Exploring substitutions in a minibinder for an Actinomycetes nucleotidyltransferase

The target is a nucleotidyltransferase from Actinomycetes: MFTPTELVTDHAVLSVVIGPRAYGLGTYETDSDRHTVYAAPTSAWWGFDKPPAQVDGPEPGRLSWELERFLQLALANDPLVLECLWSPIVESHDTIGAELIRLRSRFISRSAYRMFLRYANAQFDRLSTPRSARDWDSAMHMLRVLLSLRHLLSTGEPLMDFAAYRSQLLLVHRGEADWGSVRAWRDQIAQKVESAYSTTRLPLRGDRTAAERFLIEVRRIRL

The starting binder is an 84-residue minibinder: KKDYDEIFDYNFYFLEFLNYYSKNGGSLSLSDLYDYLKDNYGDKIDEDFFDTLKDYIDDDDKDYDSEEEIQDEFEDVLDDYFDQ

Folding the sequences together gives this model.
Amino acid sequence: MFTPTELVTDHAVLSVVIGPRAYGLGTYETDSDRHTVYAAPTSAWWGFDKPPAQVDGPEPGRLSWELERFLQLALANDPLVLECLWSPIVESHDTIGAELIRLRSRFISRSAYRMFLRYANAQFDRLSTPRSARDWDSAMHMLRVLLSLRHLLSTGEPLMDFAAYRSQLLLVHRGEADWGSVRAWRDQIAQKVESAYSTTRLPLRGDRTAAERFLIEVRRIRL
Amino acid sequence: KKDYDEIFDYNFYFLEFLNYYSKNGGSLSLSDLYDYLKDNYGDKIDEDFFDTLKDYIDDDDKDYDSEEEIQDEFEDVLDDYFDQ
Repeated sequence: MFTPTELVTDHAVLSVVIGPRAYGLGTYETDSDRHTVYAAPTSAWWGFDKPPAQVDGPEPGRLSWELERFLQLALANDPLVLECLWSPIVESHDTIGAELIRLRSRFISRSAYRMFLRYANAQFDRLSTPRSARDWDSAMHMLRVLLSLRHLLSTGEPLMDFAAYRSQLLLVHRGEADWGSVRAWRDQIAQKVESAYSTTRLPLRGDRTAAERFLIEVRRIRL
Repeated sequence: KKDYDEIFDYNFYFLEFLNYYSKNGGSLSLSDLYDYLKDNYGDKIDEDFFDTLKDYIDDDDKDYDSEEEIQDEFEDVLDDYFDQ
């Protein structure tokens, strides 16, 4: 019943840019992805055709979540969902999306430590040495996510502007960095992550009550 | 092979278990977690994950003193499952 086009044009509450432009790594002016949060009409859950929890498209690189799914992933500290909330490039939002952004710090918790580490290391630890452009891009993003995690554990917010690391991250991305140096840098960041975790002031769990209260209010609005 | 996106779902289900037990009382044990996940999310969680969790239960099931302690153990189960 619901198409990706309908969800992102008629029901979207927040749309943002993700990728190099959002990270301050500006060499990818045409390749940045989009993330969208949509809130389906509340009556749709009472019909035969339930709204989807998540969709890809309609264009390549767009990933969209229904608000309930999005809030669950935010409370779980999914890095993609948190980056969506902190993207410096908001293409559009309504008053629901503005309130979601206002609440974003309430989702952050100590779950970020394991969730970001797993996300950062997903592709990297399988490689003894990168062999392809994709491998080097993955290595660069692993380092980026570790830097973000260290910042998040210290400040309560993910790092989204990587200008201070731009030349080093781009050397890795291009495969022009010495692999031993990349591994040494990863280990250095990981050590700082461990230190930040040991002193973090983050709560053990995010604010489930605030997230649920917000979801219920949106369901009332969209009735 | 396991989808790395699934780890965030499993973490959310665990956080729901913690919320449930904070409101309803009872022990914080991996056996209680197993039953909760099976009853509430059994159709969304891979059976191999339950096998991995069962191995931890069989090795040393106990009542945990705090949410932080059972969360640390659950995160070890996640690591074992997703590294396989």

All structures and effects described here come from computation, and none is measured by experiment.

Does F8L strengthen or weaken the complex with the target? It is predicted to weaken it greatly. F8 sits in the binder's first helix, against the target's D78, P79 and M115. Leucine still reaches D78 and M115 and picks up the target's L73, but lets go of P79. Other contacts shift too: the binder's N11 and Q71 lose their hydrogen bonds to target S111, its Y4 leaves target A122, and its E75 and L78 meet target R118. The broad aromatic ring may seat the helix in a way that the smaller leucine cannot. The starting design remains the parent, meaning the best design so far, on which the next round builds.

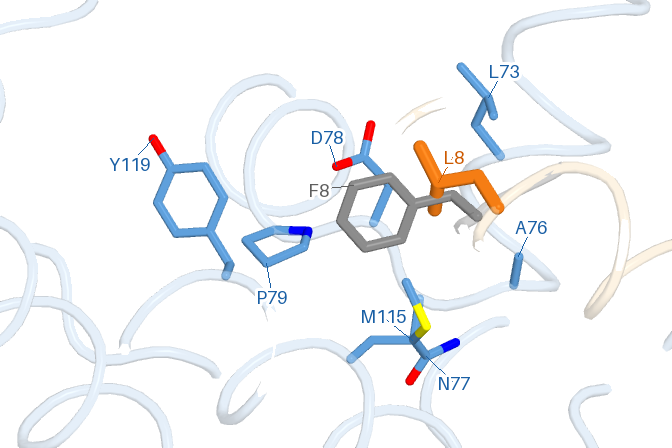
F8L among target residues including L73, D78, P79 and M115, with the old side chain in gray, the new one in orange and the target's residues in blue. These views use one predicted model apiece and draw its polar contacts as dashes; the text counts only contacts that most of the models share.

How would F12L with Q71Y change the binder's engagement with the target? Predicted engagement falls sharply. In the parent, F12 in the first helix rests on the target's Q72, while Q71 in the fourth helix hydrogen bonds to target S111 and lies against target L204. The variant cannot be placed reliably on the target, so its contacts are unknown. Losing a ring at position 12 or crowding one into position 71 could be responsible, and neither substitution is kept.

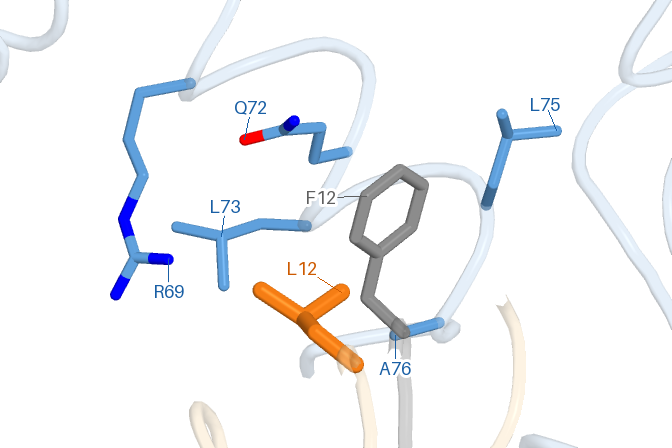
F12L beside the target's R69, Q72, L73, L75 and A76.

Would N19W and L78K be worth keeping for binding purposes? No, predicted binding declines steeply. The binder's N19, in the first helix, lies against target R208, and its L78, in the fourth, only grazes target M115. No dependable arrangement of the complex emerges after the change. Tryptophan may be too bulky here, and lysine brings positive charge toward an arginine-rich surface, but this round cannot separate the two effects.

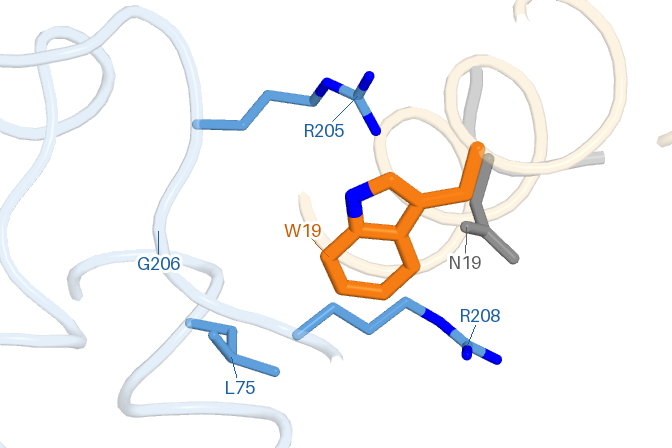
N19W near the target's L75, R205 and R208, with the variant superimposed on the parent's pose.

Do F12Q and E75D strengthen or weaken the complex? They weaken the modelled complex severely, and the parent stands. Before the change, the binder's F12 covers target Q72, and its E75, in the fourth helix, lies along target R114 and forms a salt bridge with it. Afterward, the binder's position is too uncertain to read contacts from. Glutamine removes the ring, while aspartate keeps the charge on a shorter arm. Both variants lacking a ring at position 12 fare badly, which suggests that it matters, although each carries a second substitution.

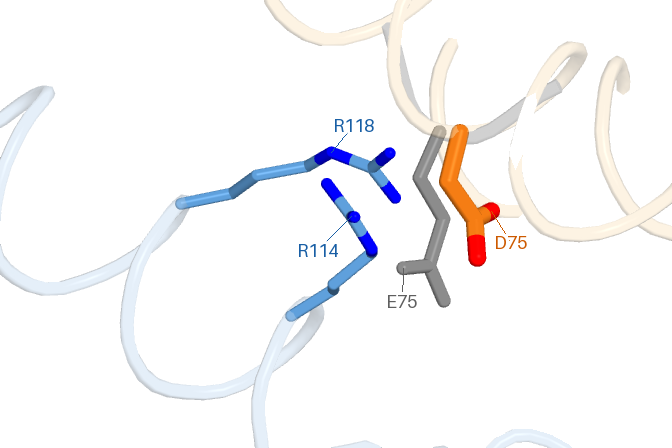
E75D with the target's R114 and R118.

How would L15Y change engagement with the target? It is expected to weaken it considerably, so leucine stays. L15 lies midway along the binder's first helix and touches R205 in a target loop. With tyrosine there, the binder has no clear placement. Because this substitution comes alone, the loss can be assigned to it. A plausible reading is that the space suits a compact aliphatic side chain and cannot take a longer, rigid ring with a polar tip.

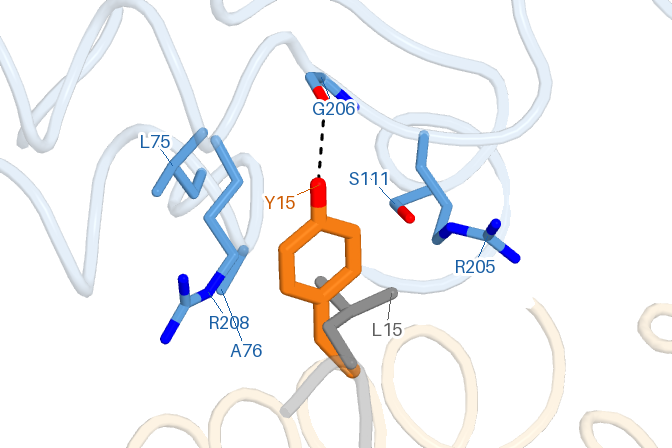
L15Y among target residues including L75, A76, S111 and R205.

If Y4N and E75Q were adopted, would they be worth keeping? No, computed binding declines. Y4, near the start of the binder's first helix, leans on target A122, which the shorter asparagine hardly reaches. The binder's Q75 still lies along target R114 but has no charge for a salt bridge. New contacts from binder F12 to target L75 and from binder E16 to target R208 evidently do not compensate. Either substitution could account for the decline.

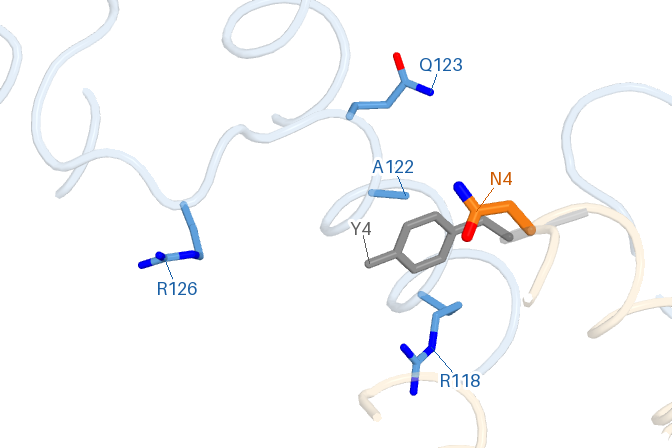
Y4N near the target's R118, A122, Q123 and R126.

Does D83P strengthen or weaken the complex? It does neither to any clear degree in the prediction. D83, at the end of the binder's fourth helix, forms a salt bridge with target R118, whereas proline only brushes that arginine. The binder's D5 also ends up near the like-charged target D78. Proline usually disrupts helices, but so close to the terminus there is probably little to disrupt, and this salt bridge appears dispensable. With no gain, the parent keeps D83.

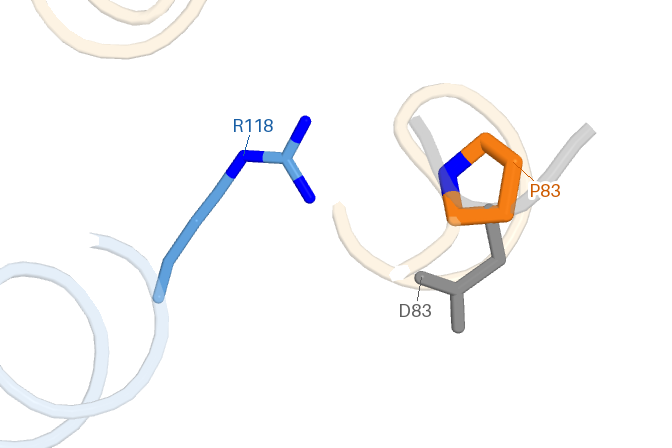
D83P next to the target's R118.

How would F12Y change the binder's engagement? It strengthens predicted engagement, and this variant becomes the parent. Tyrosine rests on the target's Q72 just as phenylalanine does, with no new hydrogen bond evident, so the contacts do not explain the gain. One possibility is that a ring with a hydroxyl preserves the packing while better suiting a partly polar environment. That would fit the poor showing of the pairs that put leucine or glutamine here.

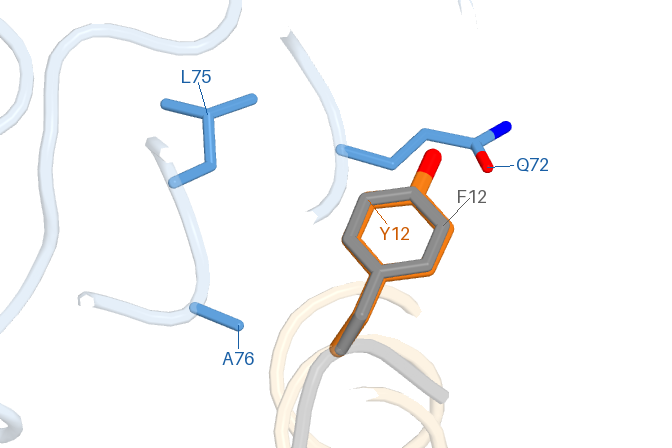
F12Y beside the target's Q72, L75 and A76.

Would L18F and E75K be worth adding to this new parent? No, modelled binding drops a long way. The parent's L18, in the first helix, touches target R205, and its E75 pairs with target R114. The variant yields no trustworthy structure of the complex. Lysine would put a positive charge beside that arginine, and phenylalanine may crowd the site that leucine fills. Either is a reasonable cause, but neither is tested alone.

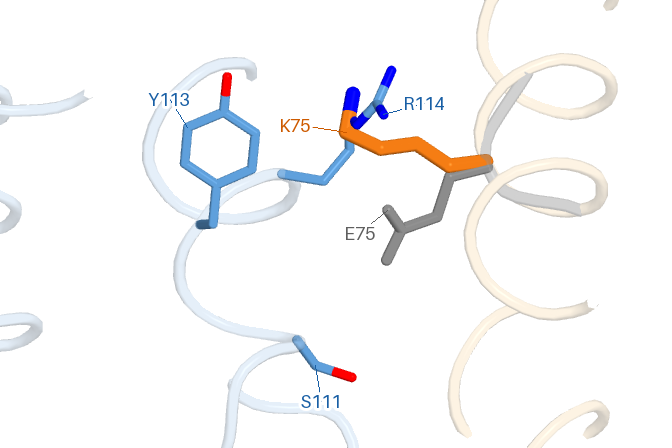
E75K near the target's S111, Y113 and R114, with the variant overlaid on the parent's pose.

Do F8V and N19S strengthen or weaken the complex? They are predicted to weaken it, and both are dropped. Like leucine before it, valine at position 8 holds on to the target's D78 and M115 but misses P79. Serine at position 19 trades contact with target R208 for a hydrogen bond to target R205. Elsewhere, binder Y4 gains a hydrogen bond to target D78, binder Q71 leaves target S111 and L204, and binder D83 loses its bridge to target R118. The result again suggests a need for the F8 ring, though N19S may share the blame.

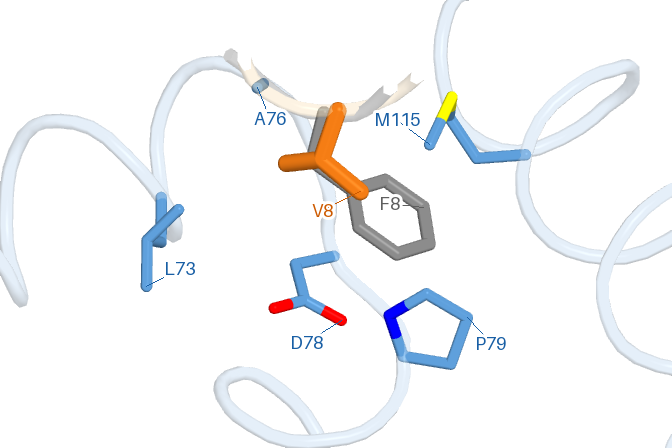
F8V among the target's L73, A76, D78, P79 and M115.

How would S22W change engagement with the target? It weakens computed engagement greatly and is not kept. S22, late in the binder's first helix, only skims target R205, and tryptophan finds no lasting contact despite its size. The binder's Q71 also loses its hydrogen bond to target S111. These small changes do not readily explain so large a drop, though a big hydrophobic ring without a partner has little to offer an interface.

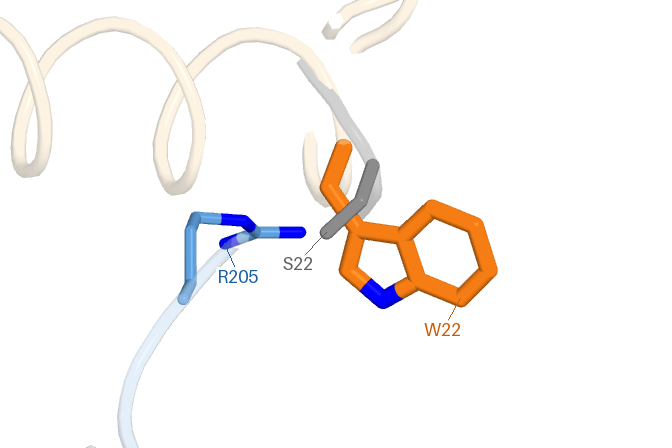
S22W near the target's R205.

If D79Q and F82Q were adopted, would they be worth keeping? No, binding is expected to decline. In the binder's fourth helix, D79 forms salt bridges with the target's R114 and R118, while F82 scarcely meets R118. Both new glutamines hydrogen bond to R118, which also gains a backbone hydrogen bond with binder E75. However, binder D83 loses its bridge to that arginine, binder N11 loses its hydrogen bond to target S111, and binder D5 approaches the like-charged target D78. Neutral hydrogen bonds may be a poor exchange for charge pairing here, though the loss of F82 could also matter.

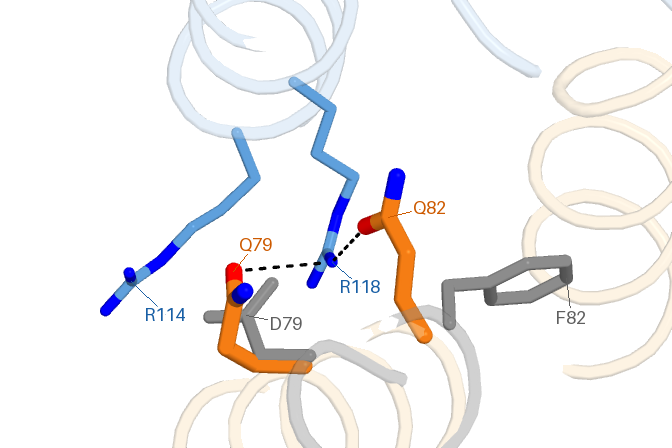
D79Q and F82Q with the target's R114 and R118.

Do N19H and E75F strengthen or weaken the complex? They strengthen the predicted complex, and both join Y12 in the parent. Histidine keeps asparagine's contact with target R208 and adds a hydrogen bond to it. Phenylalanine gives up the salt bridge to target R114 but lies against both that residue and target S111, a reminder that arginine offers a packing surface as well as a charge. The binder's K23 is no longer close to R208, which may ease repulsion, while its Q71 loses the hydrogen bond to S111. The gain belongs to the pair, since neither substitution is isolated.

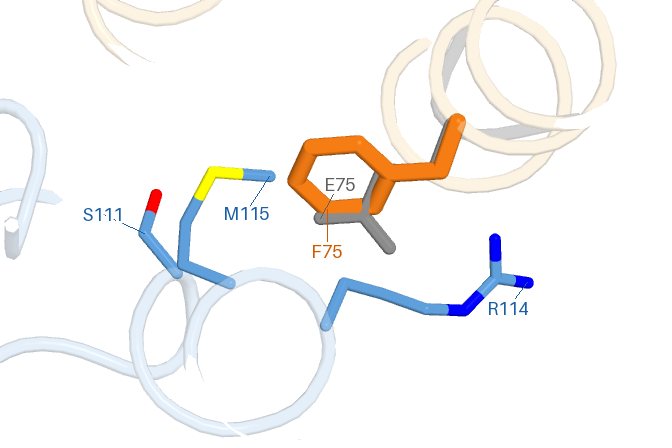
E75F beside the target's S111, R114 and M115.

How would I7M with S22E change engagement? It leaves modelled engagement about the same, so the parent is unchanged. At position 7 in the binder's first helix, methionine lies against the target's M115 and R118 just as isoleucine does. Glutamate at position 22 turns a glancing contact with target R205 into a salt bridge. That looks attractive in a structure, yet the pair brings no clear benefit.

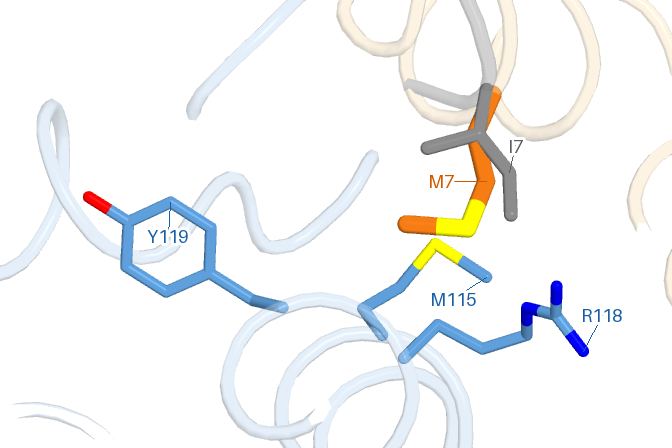
I7M with the target's M115, R118 and Y119.

Would Y4W and E16Q be worth keeping for binding purposes? No, predicted binding is far poorer. In the current parent, Y4 rests on target Y119, and E16, further along the first helix, forms a salt bridge with target R208. The variant cannot be positioned with any certainty. Tryptophan may not fit where tyrosine does, and glutamine removes the charge that pairs with the arginine, so either change could unsettle the binder.

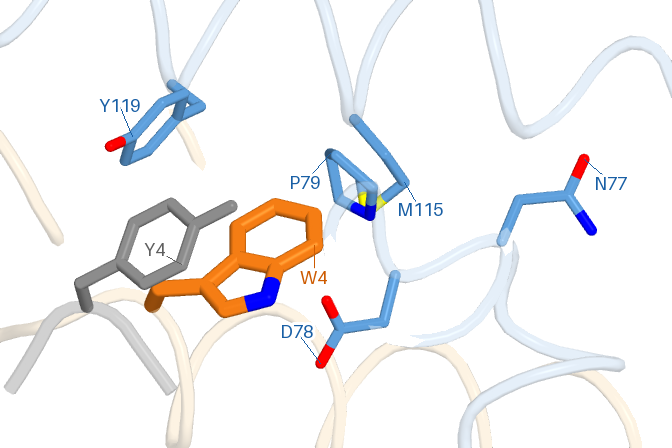
Y4W near target residues including D78, P79, M115 and Y119, with the variant placed on the parent's pose.

Does S22E on its own strengthen or weaken the complex? It does neither appreciably in the model, and serine stays. The salt bridge to target R205 appears again where serine makes almost no contact. Charged groups must shed some water to pair up, which may cancel the benefit here. Since the outcome is similar with and without I7M, that substitution also appears roughly neutral.

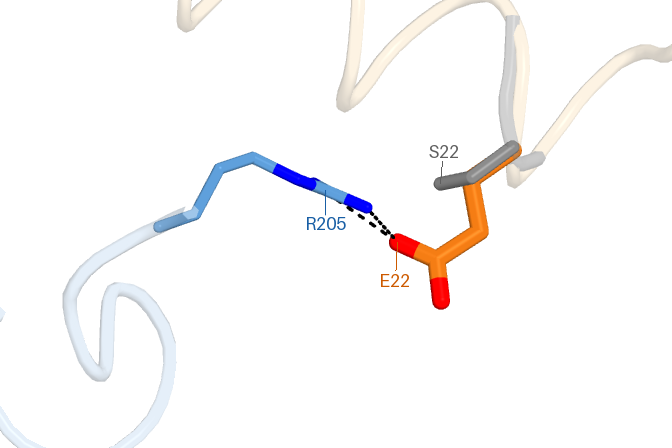
S22E beside the target's R205.

How would F75Y change the binder's engagement? It leaves predicted engagement essentially unchanged. Phenylalanine lies against the target's S111 and R114. Tyrosine hydrogen bonds to S111, stays against R114 while forming a backbone hydrogen bond with it, and reaches target M115. The added polar contacts may only replace ones otherwise made with water, and the parent retains F75.

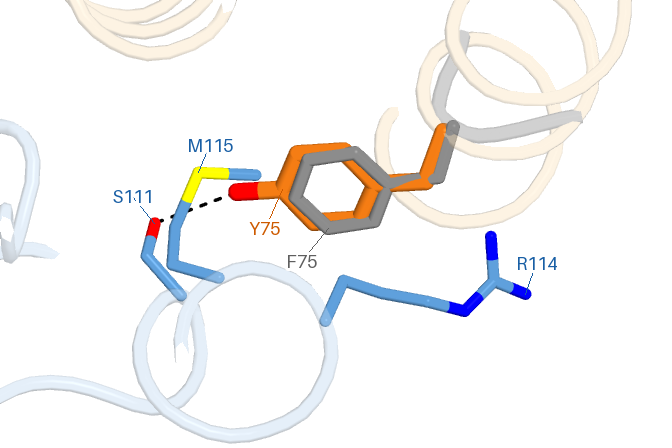
F75Y with the target's S111, R114 and M115.

If F75G were adopted, would it be worth keeping? Not especially, as computed binding barely changes. Glycine loses the ring's packing against the target's S111 and R114, keeping only a faint contact with the arginine. The binder's Q71 regains its hydrogen bond to S111, while its D76 loses a salt bridge to R114. Removing the whole side chain at so little cost suggests that the ring is not essential. The earlier gain from N19H with E75F may therefore owe more to the histidine, or to removing the glutamate, than to phenylalanine itself.

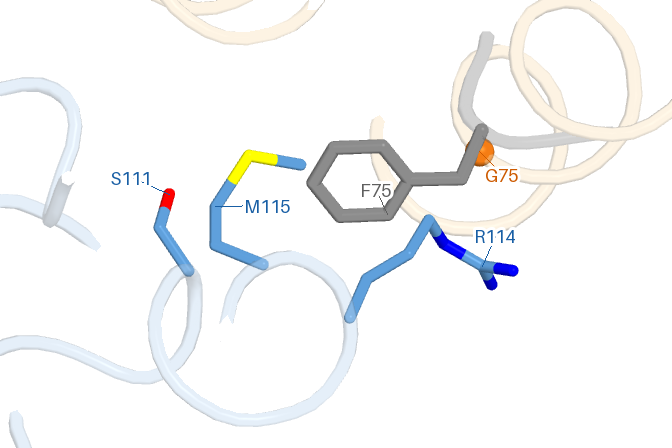
F75G near the target's S111, R114 and M115.

The best design overall carries F12Y, N19H and E75F, has a confidently modelled interface, and is predicted to bind better than the start: KKDYDEIFDYNYYFLEFLHYYSKNGGSLSLSDLYDYLKDNYGDKIDEDFFDTLKDYIDDDDKDYDSEEEIQDEFFDVLDDYFDQ

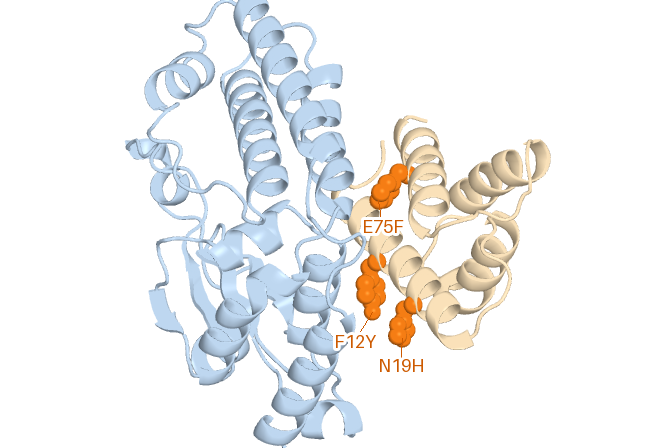
The whole final complex, with the target in pale blue, the binder in pale orange and the side chains that differ from the start as orange spheres.

Against this target, the predictions favor a first helix with closely fitted side chains. Binder position 8 does best with phenylalanine against the target's D78, P79 and M115, position 12 with tyrosine on target Q72, and position 15 with leucine on target R205. Histidine at position 19, hydrogen bonded to target R208, is part of a favorable pair. Binder N11 hydrogen bonds to target S111 and the backbone of target A76, though it is never varied. The binder's Y4, E16 and L18 are sensible to retain, with the caveat that each is changed only alongside another residue.

Around that core, the favored design meets the target's arginines with acidic side chains: binder D9 pairs with target R69, E16 with R208, E67 with R205, E68 with R110, D76 and D79 with R114, and D83 with R118. Not every such pairing counts, since losing the one at position 83 or adding one at position 22 hardly moves predicted binding. Position 7 accepts isoleucine or methionine, and with H19 present, position 75 accepts phenylalanine, tyrosine or glycine.

The predictions argue most directly against shrinking the binder's F8 or placing large rings at positions 15 and 22. Less certainly, because the evidence comes from paired substitutions, they also disfavor removing the ring at position 12, putting tryptophan at 4 or 19, neutralizing E16 or D79, and adding lysines that face this positively charged surface.